A nanobody against a Zixibacteria S4 domain protein

The starting design is a nanobody of 119 residues, set against the helices, strands and a loop of an RNA-binding S4 domain-containing protein from unclassified candidate division Zixibacteria.

Target sequence: MRIDRYLSVARIFKSRSLAAEAASSSMVYIDNMPAKPSKEVRAGMIVEIDTPRFYKKIRILLSPRGNVGKKEAAALFELMEERTKN

Starting nanobody: QLQLVESGGGLVQPGGSLRLSCEASGFTGWPEHMYWYRQAPGKQRELVAYILYDGTARYADSVKGRFTISRDNAKNTVYLQMNSLRPEDTAIYYCVTLVFRGSTVNHYWGKGTPVTVSS

Computed backbone of the complex, before any changes:
């Protein structure tokens, strides 16, 4: 699954378009390297999302085959660090 | 006080089987999300399987077809049946759940149960 779709399916972004925009603006890092929206994700990858509004660091636990319900979306990643920005 | 207590680990030969149990106590209501993670020495922790309250289960690719996660909601217990064990399955196995604080979710970890697969 592409990182832009993953971040939307996991409900870190409200839409895939917002996730793709964040990645295209160098706000998304995978294993300490800037990720293009099309980067494929795998279990175990460390993703950092650094936007003007928040910072999140996650471990990918499972890449689903498609959309999932809200309860399962929360199970897809491990939240390692987060900060709200003023 | 919240507790997750794992049991059933041990030493087993390759090709053998073990059944892990995790009993949850002190939670208000039932945990929606129950996980098994594992961590081998010198490696990152990894998901083994998770199960939702309704019985929906997902597995890491490395254990599909060999491991089965299940839960007994009446007993507050989740299980991991591990068949066709391999040396690569050697790890400490952790029971994990999600704890929600407003819109923030945190992983809550059990103490772990060691599994050794060796000749």
């Amino acid at each position: 699954m592409r990182i832009d779709r993953y971040l939307s399916v996991a409900r870190i972004f409200k839409s895939r378009s917002l996730a793709a925009e964040a990645a295209s603006s160098s706000m998304v890092y995978i294993d300490n390297m800037p990720a293009k929206p099309s980067k494929e994700v795998r279990a175990g990858m460390i993703v950092e999302i650094d936007t003007p509004r928040f910072y999140k660091k996650i471990r990918i636990l499972l890449s689903p085959r498609g959309n999932v319900g809200k309860k399962e979306a929360a199970a897809l990643f491990e939240l390692m660090e987060e900060r709200t920005k003023n | 006080q919240l507790q997750l207590v794992e049991s059933g680990g041990g030493l087993v030969q390759p090709g053998g089987s073990l059944r892990l149990s995790c009993e949850a106590s002190g939670f208000t209501g039932w945990p929606e999300h129950m996980y098994w993670y594992r961590q081998a020495p010198g490696k990152q922790r990894e998901l083994v399987a998770y199960i939702l309250y309704d019985g929906t289960a997902r597995y890491a690719d490395s254990v599909k077809g060999r491991f089965t996660i299940s839960r007994d909601n009446a007993k507050n217990t989740v299980y991991l049946q591990m068949n066709s064990l391999r040396p690569e399955d050697t790890a400490i196995y952790y029971c994990v759940t999600l704890v929600f604080r407003g819109s923030t979710v945190n992983h809550y970890w059990g103490k772990g149960t060691p599994v050794t697969v060796s000749s």

Every structure and binding outcome here comes from prediction rather than measurement. Numbering is sequential along each chain and follows no antibody scheme.

In the binder's CDR1, E32 forms a salt bridge with target K71, while H33 and Y35 rest on target A75. In CDR2, Y50, L52 and R58 gather around target E72. Framework L47 covers target L61 and L62, Y37 and R45 make polar contacts with target E78, and Q44 hydrogen bonds to target R59. CDR3 reaches target A74 and E78. This design is the first incumbent, the best so far, from which a variant is made and against which it is judged.

Will Y50K let the binder engage the target more strongly? No, far less strongly, the prediction says. The CDR2 tyrosine lies against target L62, E72 and A75 and hydrogen bonds to E72. Lysine yields no reliable pose, suggesting that a charge complementary to E72 cannot replace nonpolar packing.

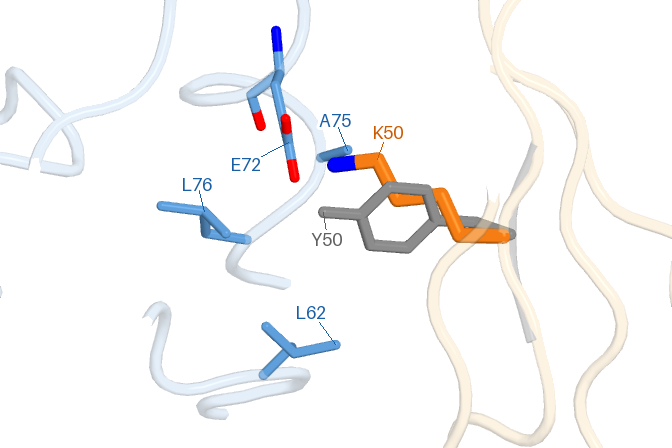
Y50K is overlaid on the earlier pose near target L62, E72 and A75, with the old side chain gray, the new one orange and target residues blue. Only one of the repeated predictions is pictured each time, with dashes for its possible hydrogen bonds; the discussion ignores those that don't recur across predictions.

What does V105P do to affinity? It raises predicted affinity greatly. The CDR3 valine only grazes target L79, whereas proline packs against it and may also stiffen the loop. Although binder H33 stops packing on target K71, this variant becomes the incumbent.

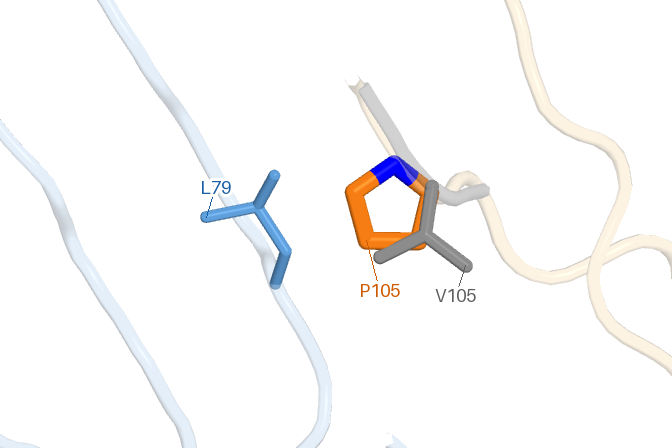
V105P is shown beside target L79.

Is R58Y an improvement over the incumbent? No, it is computed to be a large step backward. The CDR2 arginine leans on target L62 and forms a salt bridge with target E72. Tyrosine has no charge to offer, which may be why no dependable pose emerges.

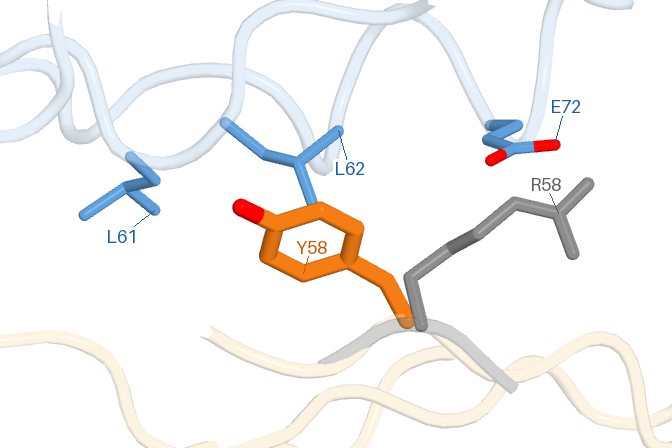
R58Y is overlaid on the earlier pose near target L61, L62 and E72.

How does L98Y affect recognition of the target? Predicted recognition suffers badly. In the incumbent, this CDR3 leucine only brushes target A74, yet the variant cannot be placed with confidence. So small a contact does not explain the loss, though the ring may be too bulky.

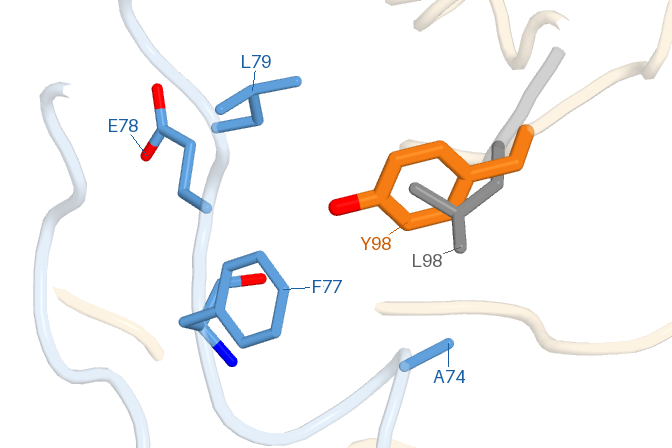
L98Y is overlaid on the earlier pose near target A74, F77, E78 and L79.

Does the variant with P31L and H33Y lose affinity? No, it gains predicted affinity, and both CDR1 mutations are carried forward. Y33 keeps histidine's hydrogen bond to the backbone of target K71 and extends its packing from target A75 to K71 and A74. Position 31 makes no steady contact either way. The larger ring is a plausible cause, but the two mutations are not tested apart.

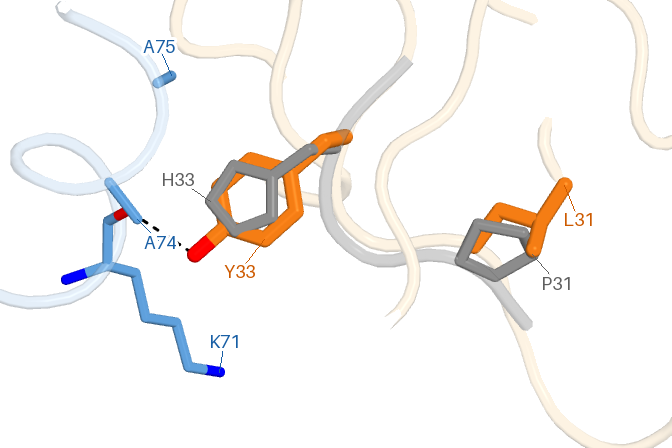
H33Y and P31L are shown with target K71, A74 and A75.

Will Y50N with R58K strengthen engagement? No, binding is expected to be far weaker, with no trustworthy pose. Both original CDR2 residues touch target L62 and E72. Asparagine offers less nonpolar surface, and lysine keeps the charge without arginine's broad hydrogen-bonding tip, so either could be responsible.

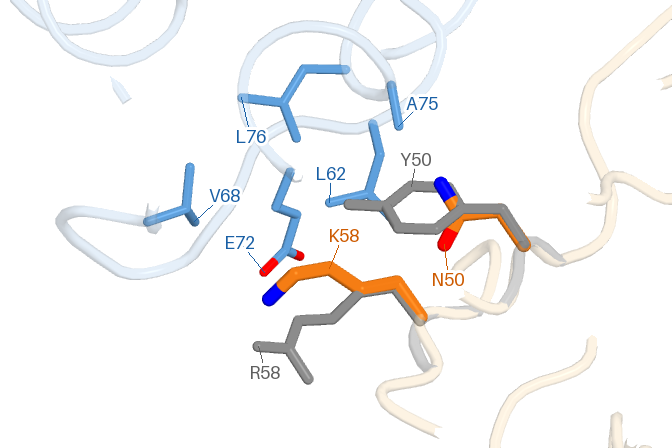
Y50N and R58K are overlaid on the earlier pose near target L62, E72 and A75.

What do Y50L and H107Y together do to affinity? They raise it in the prediction, and both join the incumbent. In CDR2, L50 gives up target E72 but still covers target L62 and A75. In CDR3, Y107 stays against target E78 and also reaches target L79, packing on it and hydrogen bonding to its backbone.

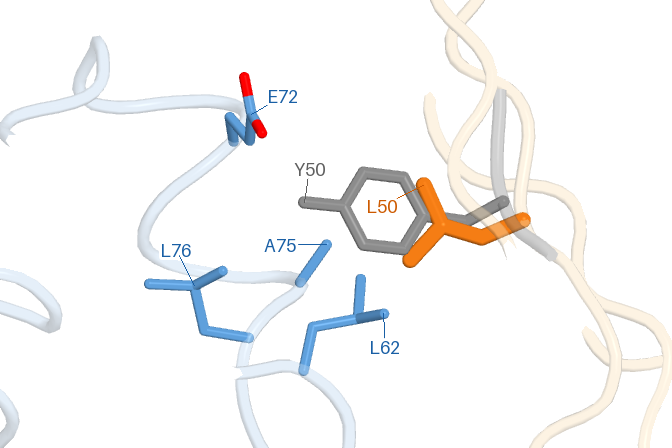
Y50L is shown with target L62, E72, A75 and L76.

Is the reversal Y107H an improvement? No, modelled binding falls a long way. Histidine retains target E78 but loses both interactions with target L79, and a new hydrogen bond from binder Q44 to the backbone of target G44 does not compensate. This isolates the value of Y107, which stays, and suggests that it drives the preceding gain.

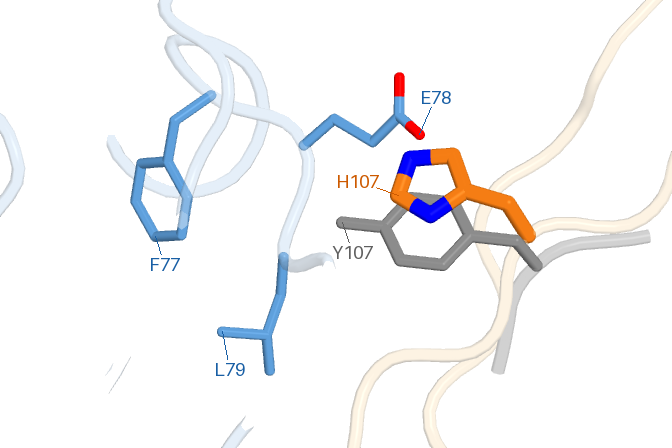
Y107H is shown with target F77, E78 and L79.

What happens to recognition with V99Y and Y107R? It is predicted to suffer greatly. CDR3 position 99 has no lasting contact before or after. R107 still meets target E78 and finds a hydrogen bond to the backbone of target F77, but neither it nor binder P105 now packs on target L79, a likely source of the loss.

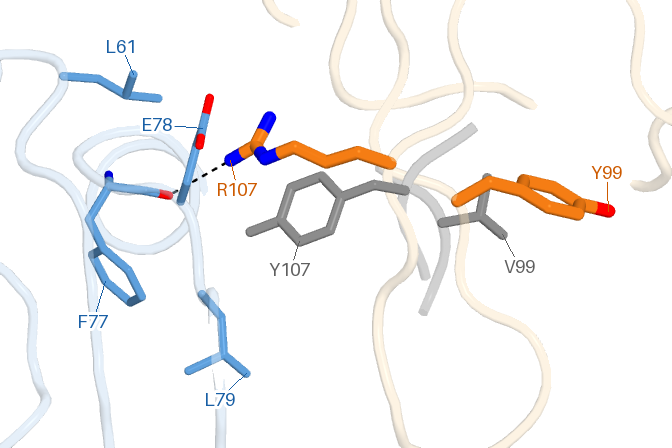
Y107R and V99Y are shown with target L61, F77, E78 and L79.

Does the variant with Y33V and Y59N lose affinity? Yes, much predicted affinity is lost, and the pose is uncertain. Valine is probably too short to span target K71, A74 and A75 as Y33 does. CDR2 residue Y59 hardly reaches target L62, but its replacement may contribute too.

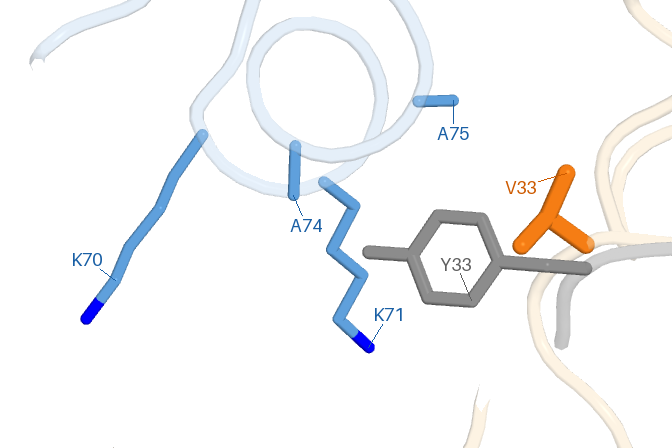
Y33V is shown with target K70, K71, A74 and A75.

Will L50F with L52V give a stronger hold? No, the computed hold is far weaker. F50 keeps target L62 and A75 and adds target E72, while the shorter V52 loses its own contact with E72. A ring at position 50 is accommodated in earlier incumbents, which casts suspicion on V52 without settling the matter.

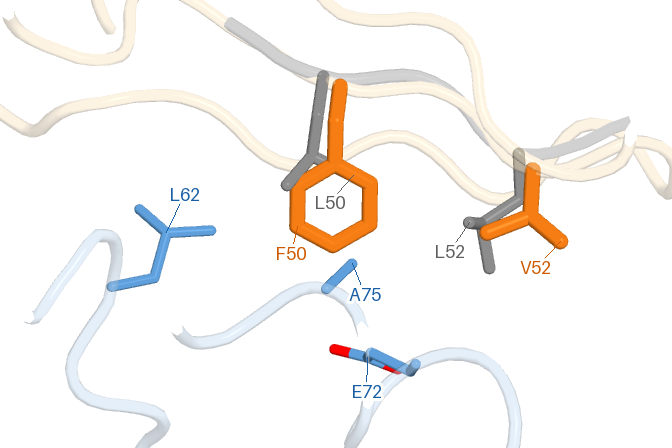
L50F and L52V are shown with target L62, E72 and A75.

What do Y33E and Y107F do to affinity? They sharply reduce expected affinity, leaving no credible pose. Glutamate puts a charge where a ring covers target A74 and A75, and phenylalanine lacks the hydroxyl that probably bonds to the backbone of target L79. Their separate costs are unknown.

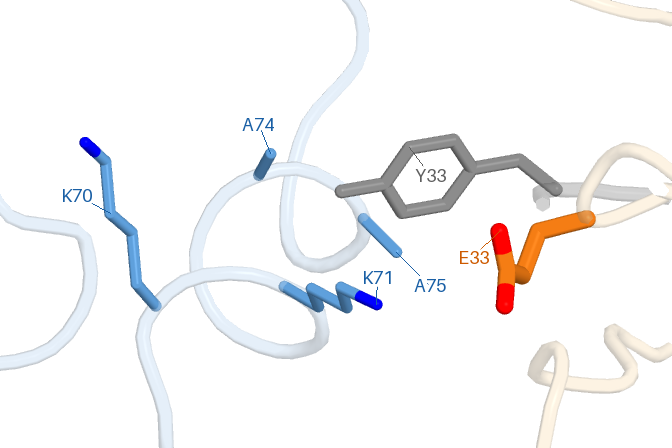
Y33E is overlaid on the earlier pose near target K71, A74 and A75.

Is T56H with F100W an improvement over the incumbent? No, it is a predicted step backward. In CDR2, H56 turns a glancing contact with target E72 into a hydrogen bond, but binder L52 loses its packing there. In CDR3, W100 only skims target A74, where F100 sits snugly. The new bond apparently does not repay the lost packing.

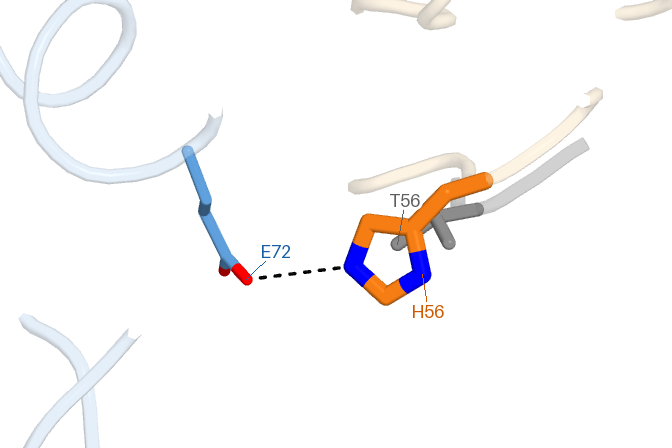
T56H is shown beside target E72.

How do Y35W and Y107E affect recognition? Modelled recognition deteriorates severely, and no clear pose remains. Tryptophan may crowd the place where CDR1 residue Y35 meets target A75, while glutamate trades the ring on target E78 and L79 for a charge that E78 could repel.

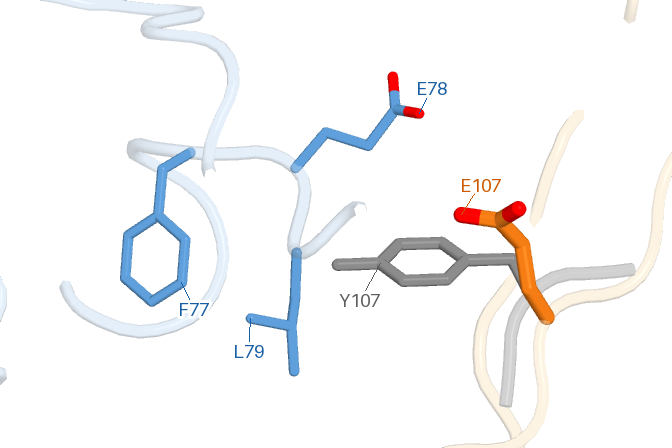
Y107E is overlaid on the earlier pose near target F77, E78 and L79.

Does the Y107V variant lose affinity? Yes, the predicted loss is large, with no convincing placement. Valine is short and has no hydroxyl to offer the backbone of target L79, so nonpolar character alone seems insufficient here.

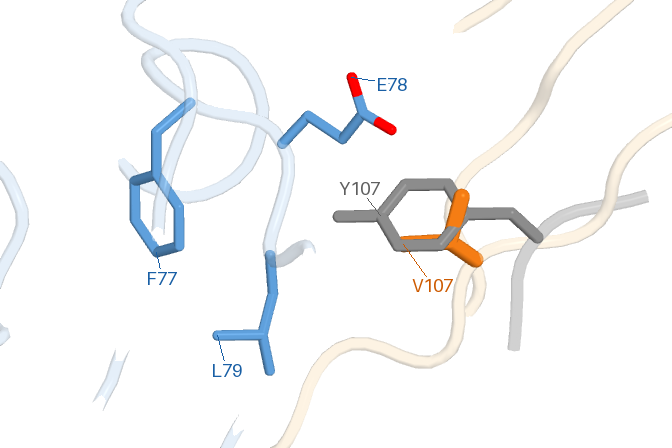
Y107V is overlaid on the earlier pose near target F77, E78 and L79.

Will L98Y with Y107Q engage the target more strongly? No, far less strongly by computation, and in a different pose. Y98 lies on target L62, whereas leucine brushes target A74, and Q107 holds no steady contact. Losing the grip on target E78 and L79 may let the binder shift.

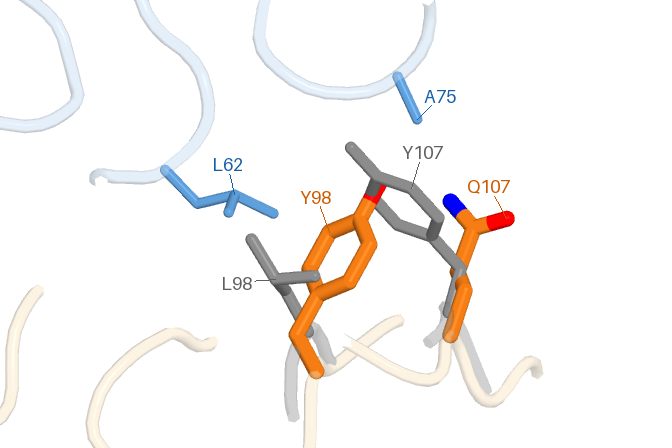
Y107Q and L98Y are shown near target L62 and A75, with the old binder overlaid on the new pose.

What do L98Y and P105I do to affinity? They greatly reduce predicted affinity, and the pose is unresolved. Isoleucine removes the proline ring that rests on target L79, but L98Y is already damaging alone in an earlier incumbent, so P105I cannot be judged separately.

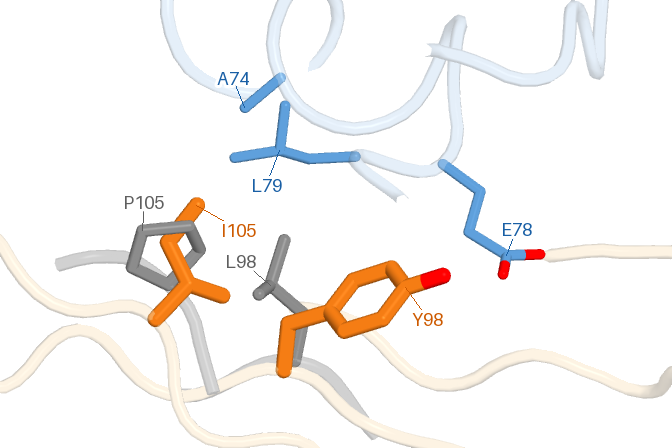
P105I and L98Y are overlaid on the earlier pose near target A74, E78 and L79.

The best design in the series carries P31L, H33Y, Y50L, V105P and H107Y. It is predicted to bind far better than the start, and its interface is modelled with confidence.

Its sequence: QLQLVESGGGLVQPGGSLRLSCEASGFTGWLEYMYWYRQAPGKQRELVALILYDGTARYADSVKGRFTISRDNAKNTVYLQMNSLRPEDTAIYYCVTLVFRGSTPNYYWGKGTPVTVSS

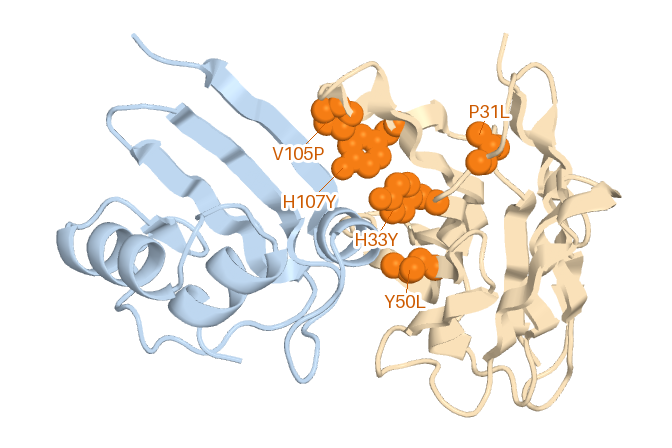
The whole final complex shows the target in pale blue and the binder in pale orange, with side chains that differ from the start as orange spheres.

What, then, does this target want? The predictions favor a CDR3 that holds target L79, through proline at binder position 105 and tyrosine at 107, the two choices whose gains are supported by single mutations. They also favor tyrosine at 33 across target K71, A74 and A75, a nonpolar surface such as leucine at 50 over target L62 and A75, and arginine at 58 paired with target E72. Binder L52 and F100 appear worth keeping, though the evidence comes from paired mutations. The contacts of binder E32, Y35, Y37, Q44, R45 and L47 are present in both the starting and final designs.

The predictions disfavor lysine at binder position 50, tyrosine at 58 or 98, and every variant tried that replaces Y33 or Y107. They also warn against accepting a new hydrogen bond at the price of established packing.